Student: Which surface of the target does this antibody Fv cover?

Tutor: A mostly helical patch on Drosophila large ribosomal subunit protein uL10m (mRpL10), where basic and polar side chains mix with hydrophobic ones. The structures and binding effects are all predictions, so experiments could disagree.

Student: The target sequence is: RGKINIQRPKAPHYERARVVAVTQPKYPELPKAKSCFKTRAERTQQQQENPYNEIIAREVRNWLDHSRLVAFFHLSSITADDIFRVRVQLHKQNLHLKSYGSKIIEQAVKNTRYEAIVPLFHSNHCIVFSPDPEKTAALLRIVRRVPQMVLLGGIVEETMLSRNQLVAYAQMPGLHAVQAQLVQTLSQAPGHLIQQLQAHQNSFVQVLDVHAKNQMNEETPKST

The starting antibody is: VH: QVELVQSGAEVKKPGESLKISCKGSGYSFTDYWIGWVRQAPGKGLEWMGQIYPGDSDTRYSPSFQGQVTISADKSISTAYLQWSSLKASDTAMYYCATSFLYWGEFDYWGQGTLVTVSS VL: DIALTQPASVSGSPGQSITISCTGTSSDVGGYNYVSWYQQHPGKAPKLMIYDVSNRPSGVSNRFSGSKSGNTASLTISGLQAEDEADYYCSSYTSYSDPYVFGGGTKLTVL

The predicted pose of the binder on its target:
């Protein structure tokens, strides 16, 4: 397993190379071994089929398969602190903000009906996934204060929607308003019951996972 | 219908503890921030802080950090504002409020709880 | 309430338009579109009238409008009515930070 480069890799190296060039007397060549090794190593690792790319592509496929709401955004320049706070706010509504490289998206949707989304990822972008299409209105309300996230379109219940269609979907008072009202009415009387049922489900899954793992002490990790 | 019902008025002496409540109904209590706003007699509104009951994420105004405790019991859809030792300057009306706009714009308010602290 | 400045009082006659100002800084009112306005009648809880500078919540009369210029936000009430007599507070939220600030409030008197 090679070095993992999760950040823009060359800023410190570039800045240092500039300083060295100014202070070196005659031929301001960077030490060829240092510069070449770093650049060559990074290129080689990126050009090899990195096993992480397939793992990440499977993650994207899992999100697409298990999300009844998927929204695509163009992402302008935004600070890491600001995007983190947006991610936290979205996560509270079961909206999962993710970013993936365009090649990983292309790999994830290859041979699926979602291949048409690939052009959306030619620019800087992010994706919001959720199992609950009722959260479309919440998503749009939260991002209204985030001008750096520009809605491109989405997928609702396996149907691709344009930006305008998704906005219209979020504003529909019909079925979604009735479903939300019904959920709110049920939650009013036994709100903690709904939480207990969800916690029970999670706890039950965790118990089964631990139990299976304990009985398979030396086997490959169980699928979850 | 969305409703925030606060506990009744309190008359206390300096140094006593107090916990007032705000019960939410008609909506999913755990999905929205609920905040506390103070209004001293004849004075303006002051944001004290807020809590997200779903995960207990709690935020305080710098002016009230360490002065009060904000908490919630999601099993009974109730948020709390709590003092360990009241001061006469804590005499005020206290409102709870929630935001369906997700960023602290308070569009639903409780009726208020008047707290009087005097000797 | 120290960051947002409102006039202490404003008055107008029925049918007039009046404007209440809320002056902040380039770090809040001037830099962001997160200004809200609240109406409070005596003995009652505040009511949200305007959010995001100019948006009205459902159920708020279109006589209420909001705007911003530079570091000053404005609430305008047209067709003034006796029921509009109340205290009005602006508020601002800086970027994505948690501090939420109210102005000092403006008492509107309908003559």
């Amino acid at each position: 397993r090679g070095k993992i480069n999760i950040q823009r890799p060359k800023a410190p190296h570039y800045e240092r190379a500039r300083v060295v060039a100014v202070t070196q007397p005659k031929y301001p060549e960077l030490p060829k071994a240092k510069s070449c090794f770093k650049t060559r190593a990074e290129r080689t690792q990126q050009q090899q089929e990195n096993p992480y790319n397939e793992i990440i592509a499977r993650e994207v496929r899992n999100w697409l398969d298990h999300s009844r709401l998927v929204a695509f955004f163009h992402l302008s320049s935004i600070t890491a602190d600001d995007i983190f706070r947006v991610r936290v706010q979205l996560h509270k509504q079961n909206l999962h903000l993710k970013s993936y490289g365009s090649k990983i998206i292309e790999q994830a949707v290859k041979n699926t009906r979602y291949e048409a989304i690939v052009p959306l990822f030619h620019s800087n972008h992010c994706i919001v996934f959720s199992p609950d299409p009722e959260k479309t209105a919440a998503l749009l309300r939260i991002v209204r204060r985030v001008p750096q996230m520009v809605l491109l379109g989405g997928i609702v219940e396996e149907t691709m929607l344009s930006r305008n269609q998704l906005v219209a979907y979020a504003q529909m008072p019909g079925l979604h308003a009735v479903q939300a009202q019904l959920v709110q009415t049920l939650s009013q009387a036994p709100g903690h019951l709904i939480q207990q049922l969800q916690a029970h489900q999670n706890s039950f899954v965790q118990v089964l996972d631990v139990h299976a793992k304990n009985q398979m002490n030396e086997e490959t990790p169980k699928s979850t | 219908q969305v409703e925030l019902v606060q506990s009744g008025a309190e008359v206390k002496k300096p140094g006593e503890s107090l916990k007032i409540s705000c019960k939410g109904s008609g909506y999913s209590f755990t999905d929205y921030w609920i905040g506390w706003v103070r209004q001293a007699p004849g004075k303006g509104l002051e944001w004290m802080g807020q809590i997200y009951p779903g995960d207990s994420d709690t935020r305080y105004s710098p002016s009230f950090q360490g002065q009060v405790t904000i908490s919630a019991d999601k099993s009974i859809s109730t948020a709390y504002l709590q003092w360990s030792s009241l001061k006469a300057s804590d005499t005020a009306m206290y409102y709870c409020a929630t935001s369906f706009l997700y960023w602290g714009e308070f569009d639903y308010w409780g009726q208020g709880t008047l707290v009087t602290v005097s000797s | 309430d120290i960051a947002l400045t409102q006039p202490a009082s404003v008055s107008g006659s029925p049918g007039q338009s009046i404007t209440i100002s809320c002056t902040g800084t380039s770090s809040d009112v001037g830099g962001y579109n997160y200004v809200s306005w609240y109406q409070q009648h005596p003995g009652k809880a505040p009511k949200l009238m305007i959010y995001d500078v100019s948006n009205r919540p459902s159920g708020v009369s279109n006589r209420f409008s909001g705007s911003k210029s530079g570091n000053t936000a404005s609430l305008t009430i047209s067709g003034l009515q006796a029921e509009d007599e109340a205290d009005y507070y602006c508020s601002s939220y800086t970027s994505y930070s948690d501090p939420y600030v109210f102005g000092g409030g403006t008492k509107l008197t309908v003559l």

Numbering is sequential along each chain, with H: for heavy, L: for light and no prefix for the target. Would you expect H:E105D with L:V29I to destabilise the complex?

Tutor: Yes, it is likely destabilised, and severely. H:E105, in CDR-H3, forms salt bridges with R144 and R145, while L:V29 has no lasting target contact. The shorter aspartate may reach the arginines poorly, but this mutant cannot be placed reliably, so the cause is uncertain. The starting design remains the current lead.

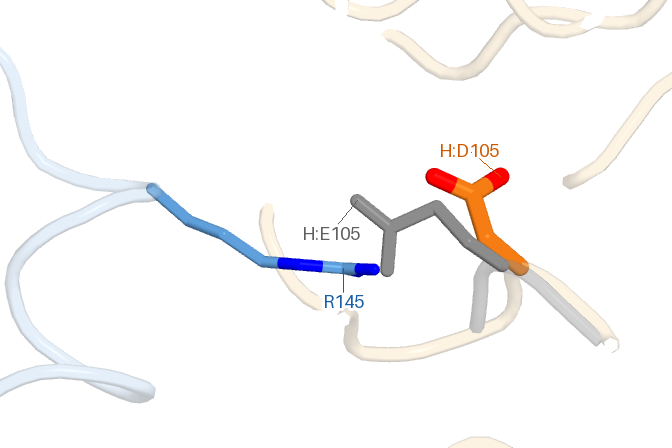
H:E105D is shown near R145, with the old side chain gray, the new one orange and the target blue. Only one of the repeated predictions is pictured each time, with dashes for its possible hydrogen bonds; the text counts only contacts that most of the models share.

Student: Does combining H:Q50I, H:F100L and H:E105D raise, lower or preserve binding?

Tutor: It lowers predicted binding, so the mutant is dropped. The pose shifts, and H:D105 pairs with R145 but not R144, consistent with shorter reach. H:L100 rests against R141 instead of making a backbone hydrogen bond to it, and position H:50 stays off the target. No single substitution can be blamed.

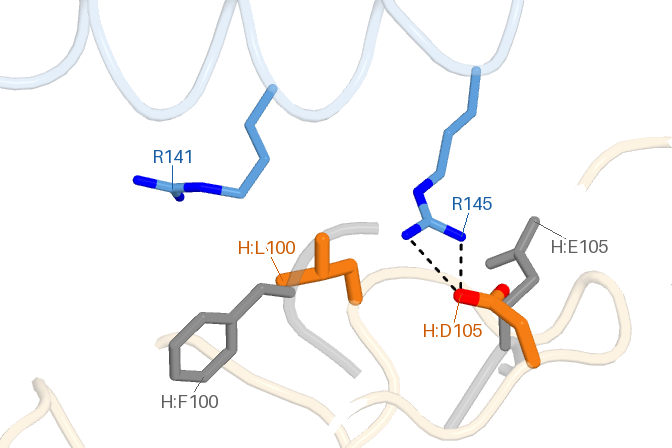
H:E105D and H:F100L are shown with R141 and R145.

Student: Is H:Y102S with L:D52E a gain, a loss or neutral for binding?

Tutor: Neutral in the model, and neither is kept. Serine gives up the ring's packing against Q93, A138, R141 and I142 but retains the backbone hydrogen bond to Q89. L:E52 pairs with R145 and loses R144. The ring seems dispensable, though new contacts in the shifted pose may compensate.

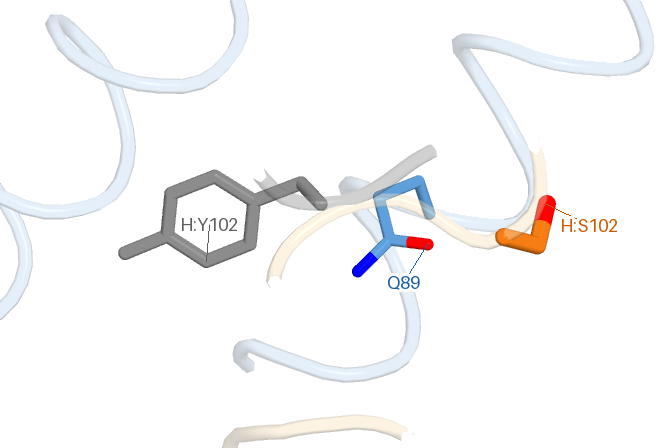
H:Y102S is shown with Q89.

Student: Does L:S36H improve binding?

Tutor: No, it is predicted to be roughly neutral, and the current lead stands. This CDR-L1 serine has no regular contact, and histidine only grazes R145. As the pose moves, H:Y32 engages R141 while H:D31 loses bonds to Q93 and K135, plausibly an even trade.

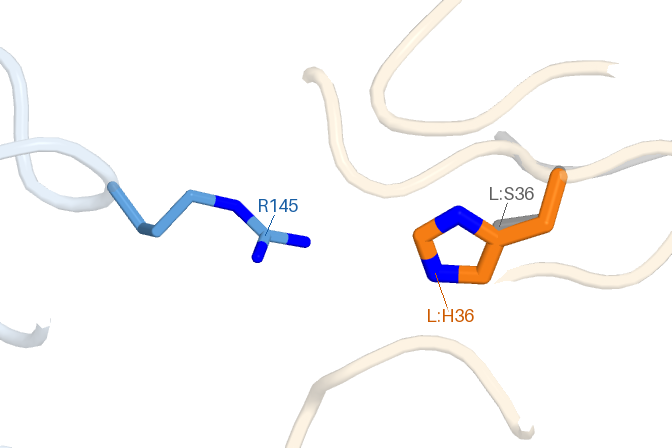
L:S36H is shown with R145.

Student: Would you expect H:Q50I alone to destabilise the complex?

Tutor: No, the complex is likely stabilised, and this becomes the current lead. Neither side chain at this CDR-H2 position holds the target, so the effect looks indirect: hydrophobic isoleucine may change how the loops sit. In the shifted pose, H:Y32 hydrogen-bonds to R141, and H:F100 lies against R141 while its backbone bond moves to Q89. The earlier loss in a mutant containing H:Q50I therefore points to its companions.

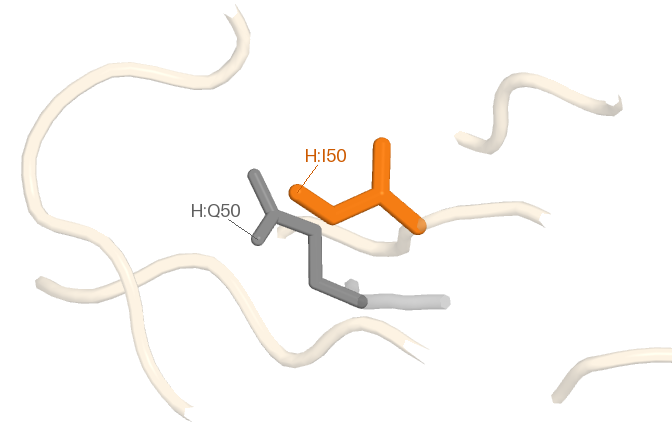
H:Q50I is shown with no target residue close enough to draw.

Student: Does H:W33Y with L:Y51Q raise, lower or preserve binding?

Tutor: It preserves modelled binding, and neither is adopted. In CDR-H1, tyrosine reproduces tryptophan's hydrogen bond to Q89 and packing against K92, suggesting that either polar aromatic serves. Framework residue L:Y51 leans on R145, which glutamine merely brushes.

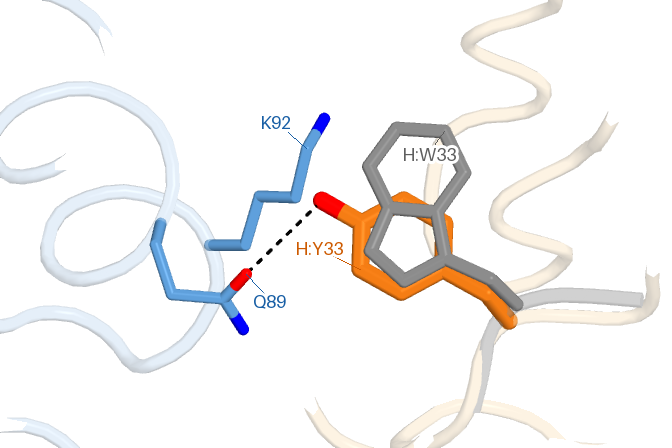
H:W33Y is shown with Q89 and K92.

Student: How would you label L:S91A with L:Y100F: gain, loss or neutral?

Tutor: A predicted loss, so the current lead stays. Each removes a CDR-L3 hydroxyl, and neither position holds the target before or after. Elsewhere, L:Y34 loses its bond to the R145 backbone, and H:W103 and L:Y93 come off R85. The pair may disturb loop support, but direct contacts offer no explanation.

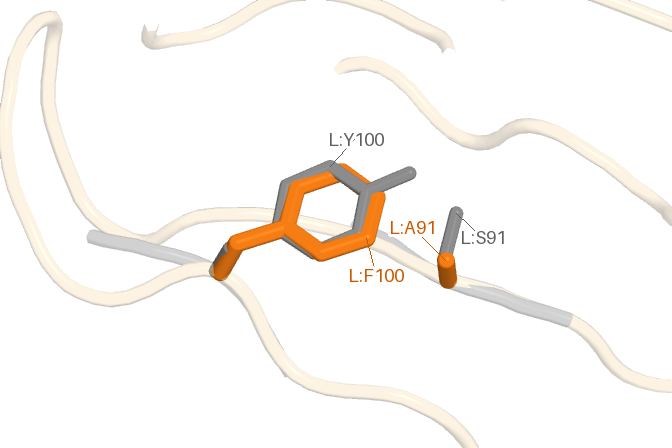
L:S91A and L:Y100F are shown with no target residue close enough to draw.

Student: Do H:Y108V, L:S36H and L:Y96W together improve binding?

Tutor: No, computed binding is far worse, and the mutant is discarded. L:Y96 touches the target in the starting design but not steadily in the current lead. Tryptophan there reaches R85 and V88, L:H36 skims R145, and position H:108 stays clear. However, H:W33 and H:F100 lose their hydrogen bonds to Q89, and H:D57 its packing against K92, which may outweigh the new contacts.

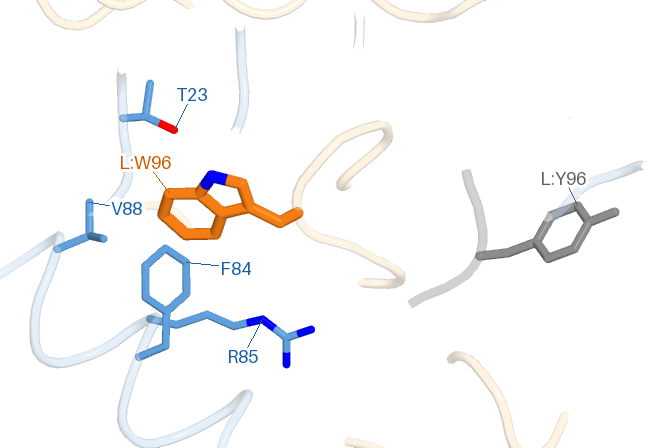
L:Y96W is shown with T23, F84, R85 and V88.

Student: Would you expect H:T98R with L:Y96W to destabilise the complex?

Tutor: No, it is likely stabilised, and both join the current lead. The broad indole of L:W96 covers F84, R85 and V88, where tyrosine has no lasting grip, and H:W103 adds packing against V86 and V146. Burying this largely nonpolar surface plausibly helps. Position H:98 stays off the target, yet arginine could shape CDR-H3, so neither earns sole credit. Evidently L:Y96W fares differently in different company.

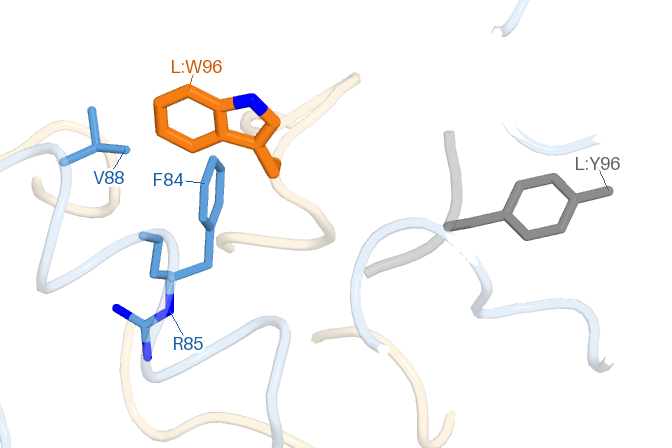
L:Y96W is shown with F84, R85 and V88.

Student: Does the set H:Y108V, L:S36H, L:T94A and L:Y100F raise, lower or preserve binding?

Tutor: It preserves predicted binding and is not carried forward. None of the original residues holds the target, and among the replacements only L:H36 reaches it, faintly, at R145. H:W103 gains a hydrogen bond to the R145 backbone without evident net benefit.

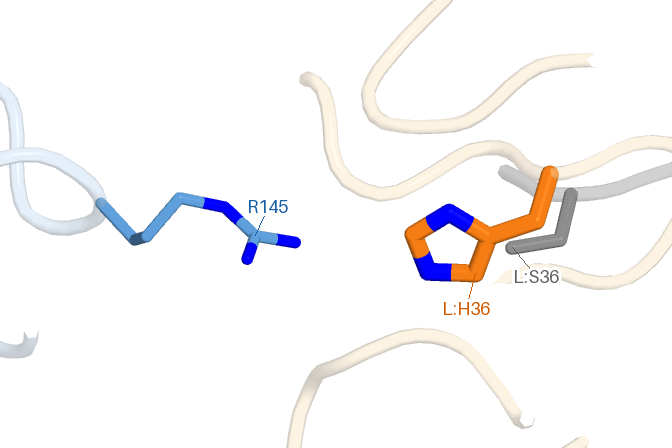
L:S36H is shown beside R145.

Student: Is the mutant with H:Y108V, L:G31K, L:S36H and L:Y100F a gain, a loss or neutral?

Tutor: Neutral by prediction, leaving the current lead unchanged. Lysine replaces a noncontacting glycine in CDR-L1 and forms a salt bridge with D82, while the other three make little or no contact. The charges match, but an exposed salt bridge often only repays the cost of shedding water.

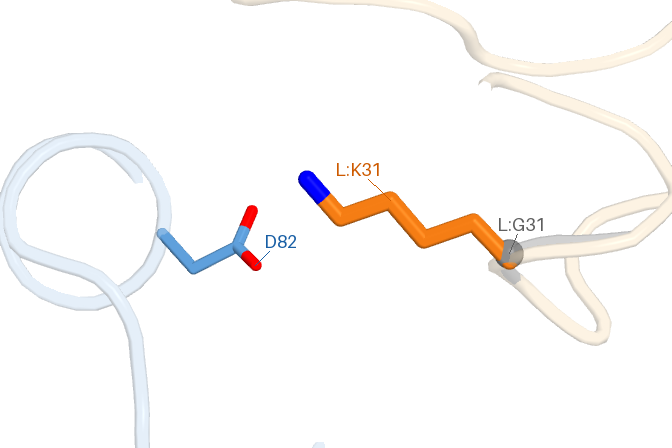
L:G31K is shown with D82.

Student: Do H:Y108V, L:G31K, L:T94A and L:Y100F improve binding?

Tutor: Yes, slightly, in the model, and all four enter the current lead. L:K31 again pairs with D82, and the others stay off the target. H:W103 bonds to the R145 backbone, while L:Y51 leaves R145. Both new bonds also occur in the previous, neutral mutant, so they don't explain this small edge.

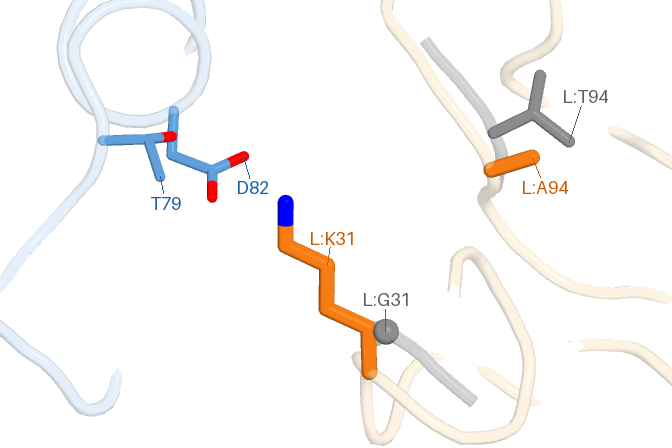
L:G31K and L:T94A are shown with T79 and D82.

Student: Would you expect L:V29I with L:S36H to destabilise the complex?

Tutor: No, stability likely stays the same, and neither is retained. Isoleucine, like valine, makes no persistent contact, and histidine again just grazes R145. This tolerance of L:V29I casts suspicion on H:E105D in the first mutant, although the background differs.

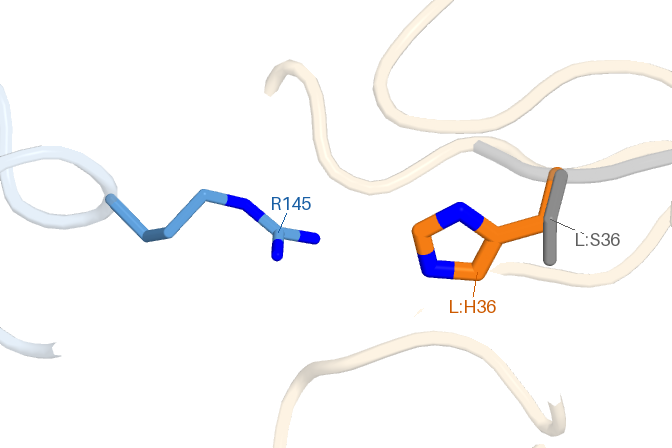
L:S36H is shown near R145.

Student: Does combining H:Y32E, H:Y102N and H:W103I raise, lower or preserve binding?

Tutor: It lowers predicted binding sharply, and the mutant is rejected. H:W103 nestles among R85, V86, Q89, I142 and V146 and bonds to the R145 backbone, whereas the smaller isoleucine keeps only R85. H:E32 swaps a hydrogen bond to R141 for a salt bridge, H:N102 still bonds to Q89, and the pose shifts. Losing the indole is the likeliest cause, though it is never tested alone.

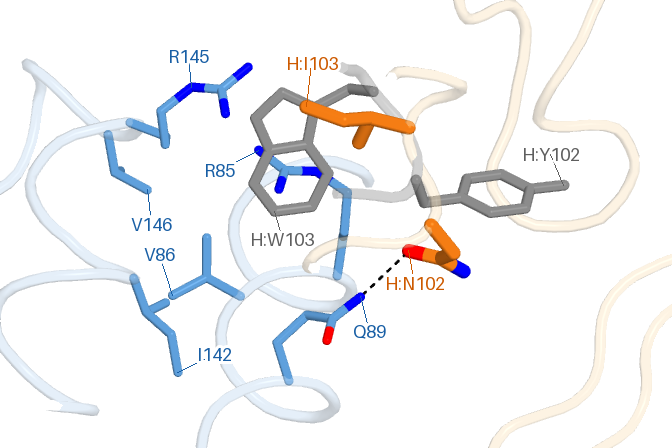
H:W103I and H:Y102N are shown with R85, V86, Q89, I142, R145 and V146.

Student: Which design is best overall?

Tutor: The one carrying H:Q50I, H:T98R, H:Y108V, L:G31K, L:T94A, L:Y96W and L:Y100F. Its predicted binding is far better than the starting design's, and its interface is confidently modelled. Its sequence is: VH: QVELVQSGAEVKKPGESLKISCKGSGYSFTDYWIGWVRQAPGKGLEWMGIIYPGDSDTRYSPSFQGQVTISADKSISTAYLQWSSLKASDTAMYYCARSFLYWGEFDVWGQGTLVTVSS VL: DIALTQPASVSGSPGQSITISCTGTSSDVGKYNYVSWYQQHPGKAPKLMIYDVSNRPSGVSNRFSGSKSGNTASLTISGLQAEDEADYYCSSYASWSDPFVFGGGTKLTVL

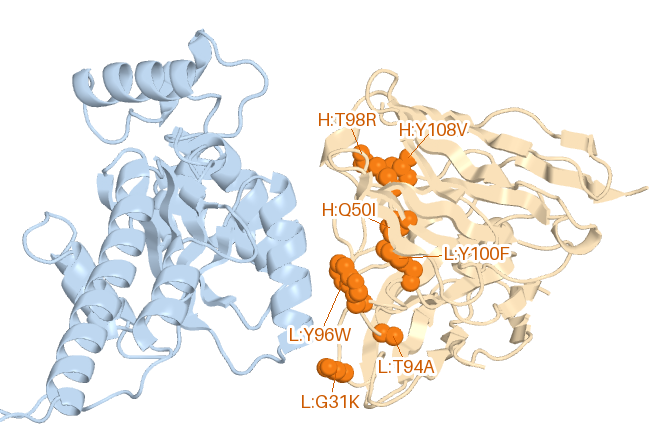
The whole complex is shown with the target pale blue, the binder pale orange and the changed side chains as orange spheres.

Student: So what does this target want from a binder?

Tutor: The predictions favour large aromatics on its hydrophobic patches: H:W103 against V86, I142 and V146, and L:W96, introduced alongside H:R98, against F84 and V88. They favour acids facing its basic residues, with H:D55 and H:D57 at K92, and H:E105 and L:D52 at R145. Q89 takes hydrogen bonds from the CDR-H3 backbone and from tryptophan or tyrosine at H:33. Behind the interface, isoleucine at H:50 helps by itself, whereas the L:K31 bridge to D82 accompanies at most a slight gain.

They argue against shortening H:E105, shrinking H:W103 or removing the L:S91 and L:Y100 hydroxyls together, though each warning rests on combined substitutions. A new contact is best judged by what happens to the rest of the interface.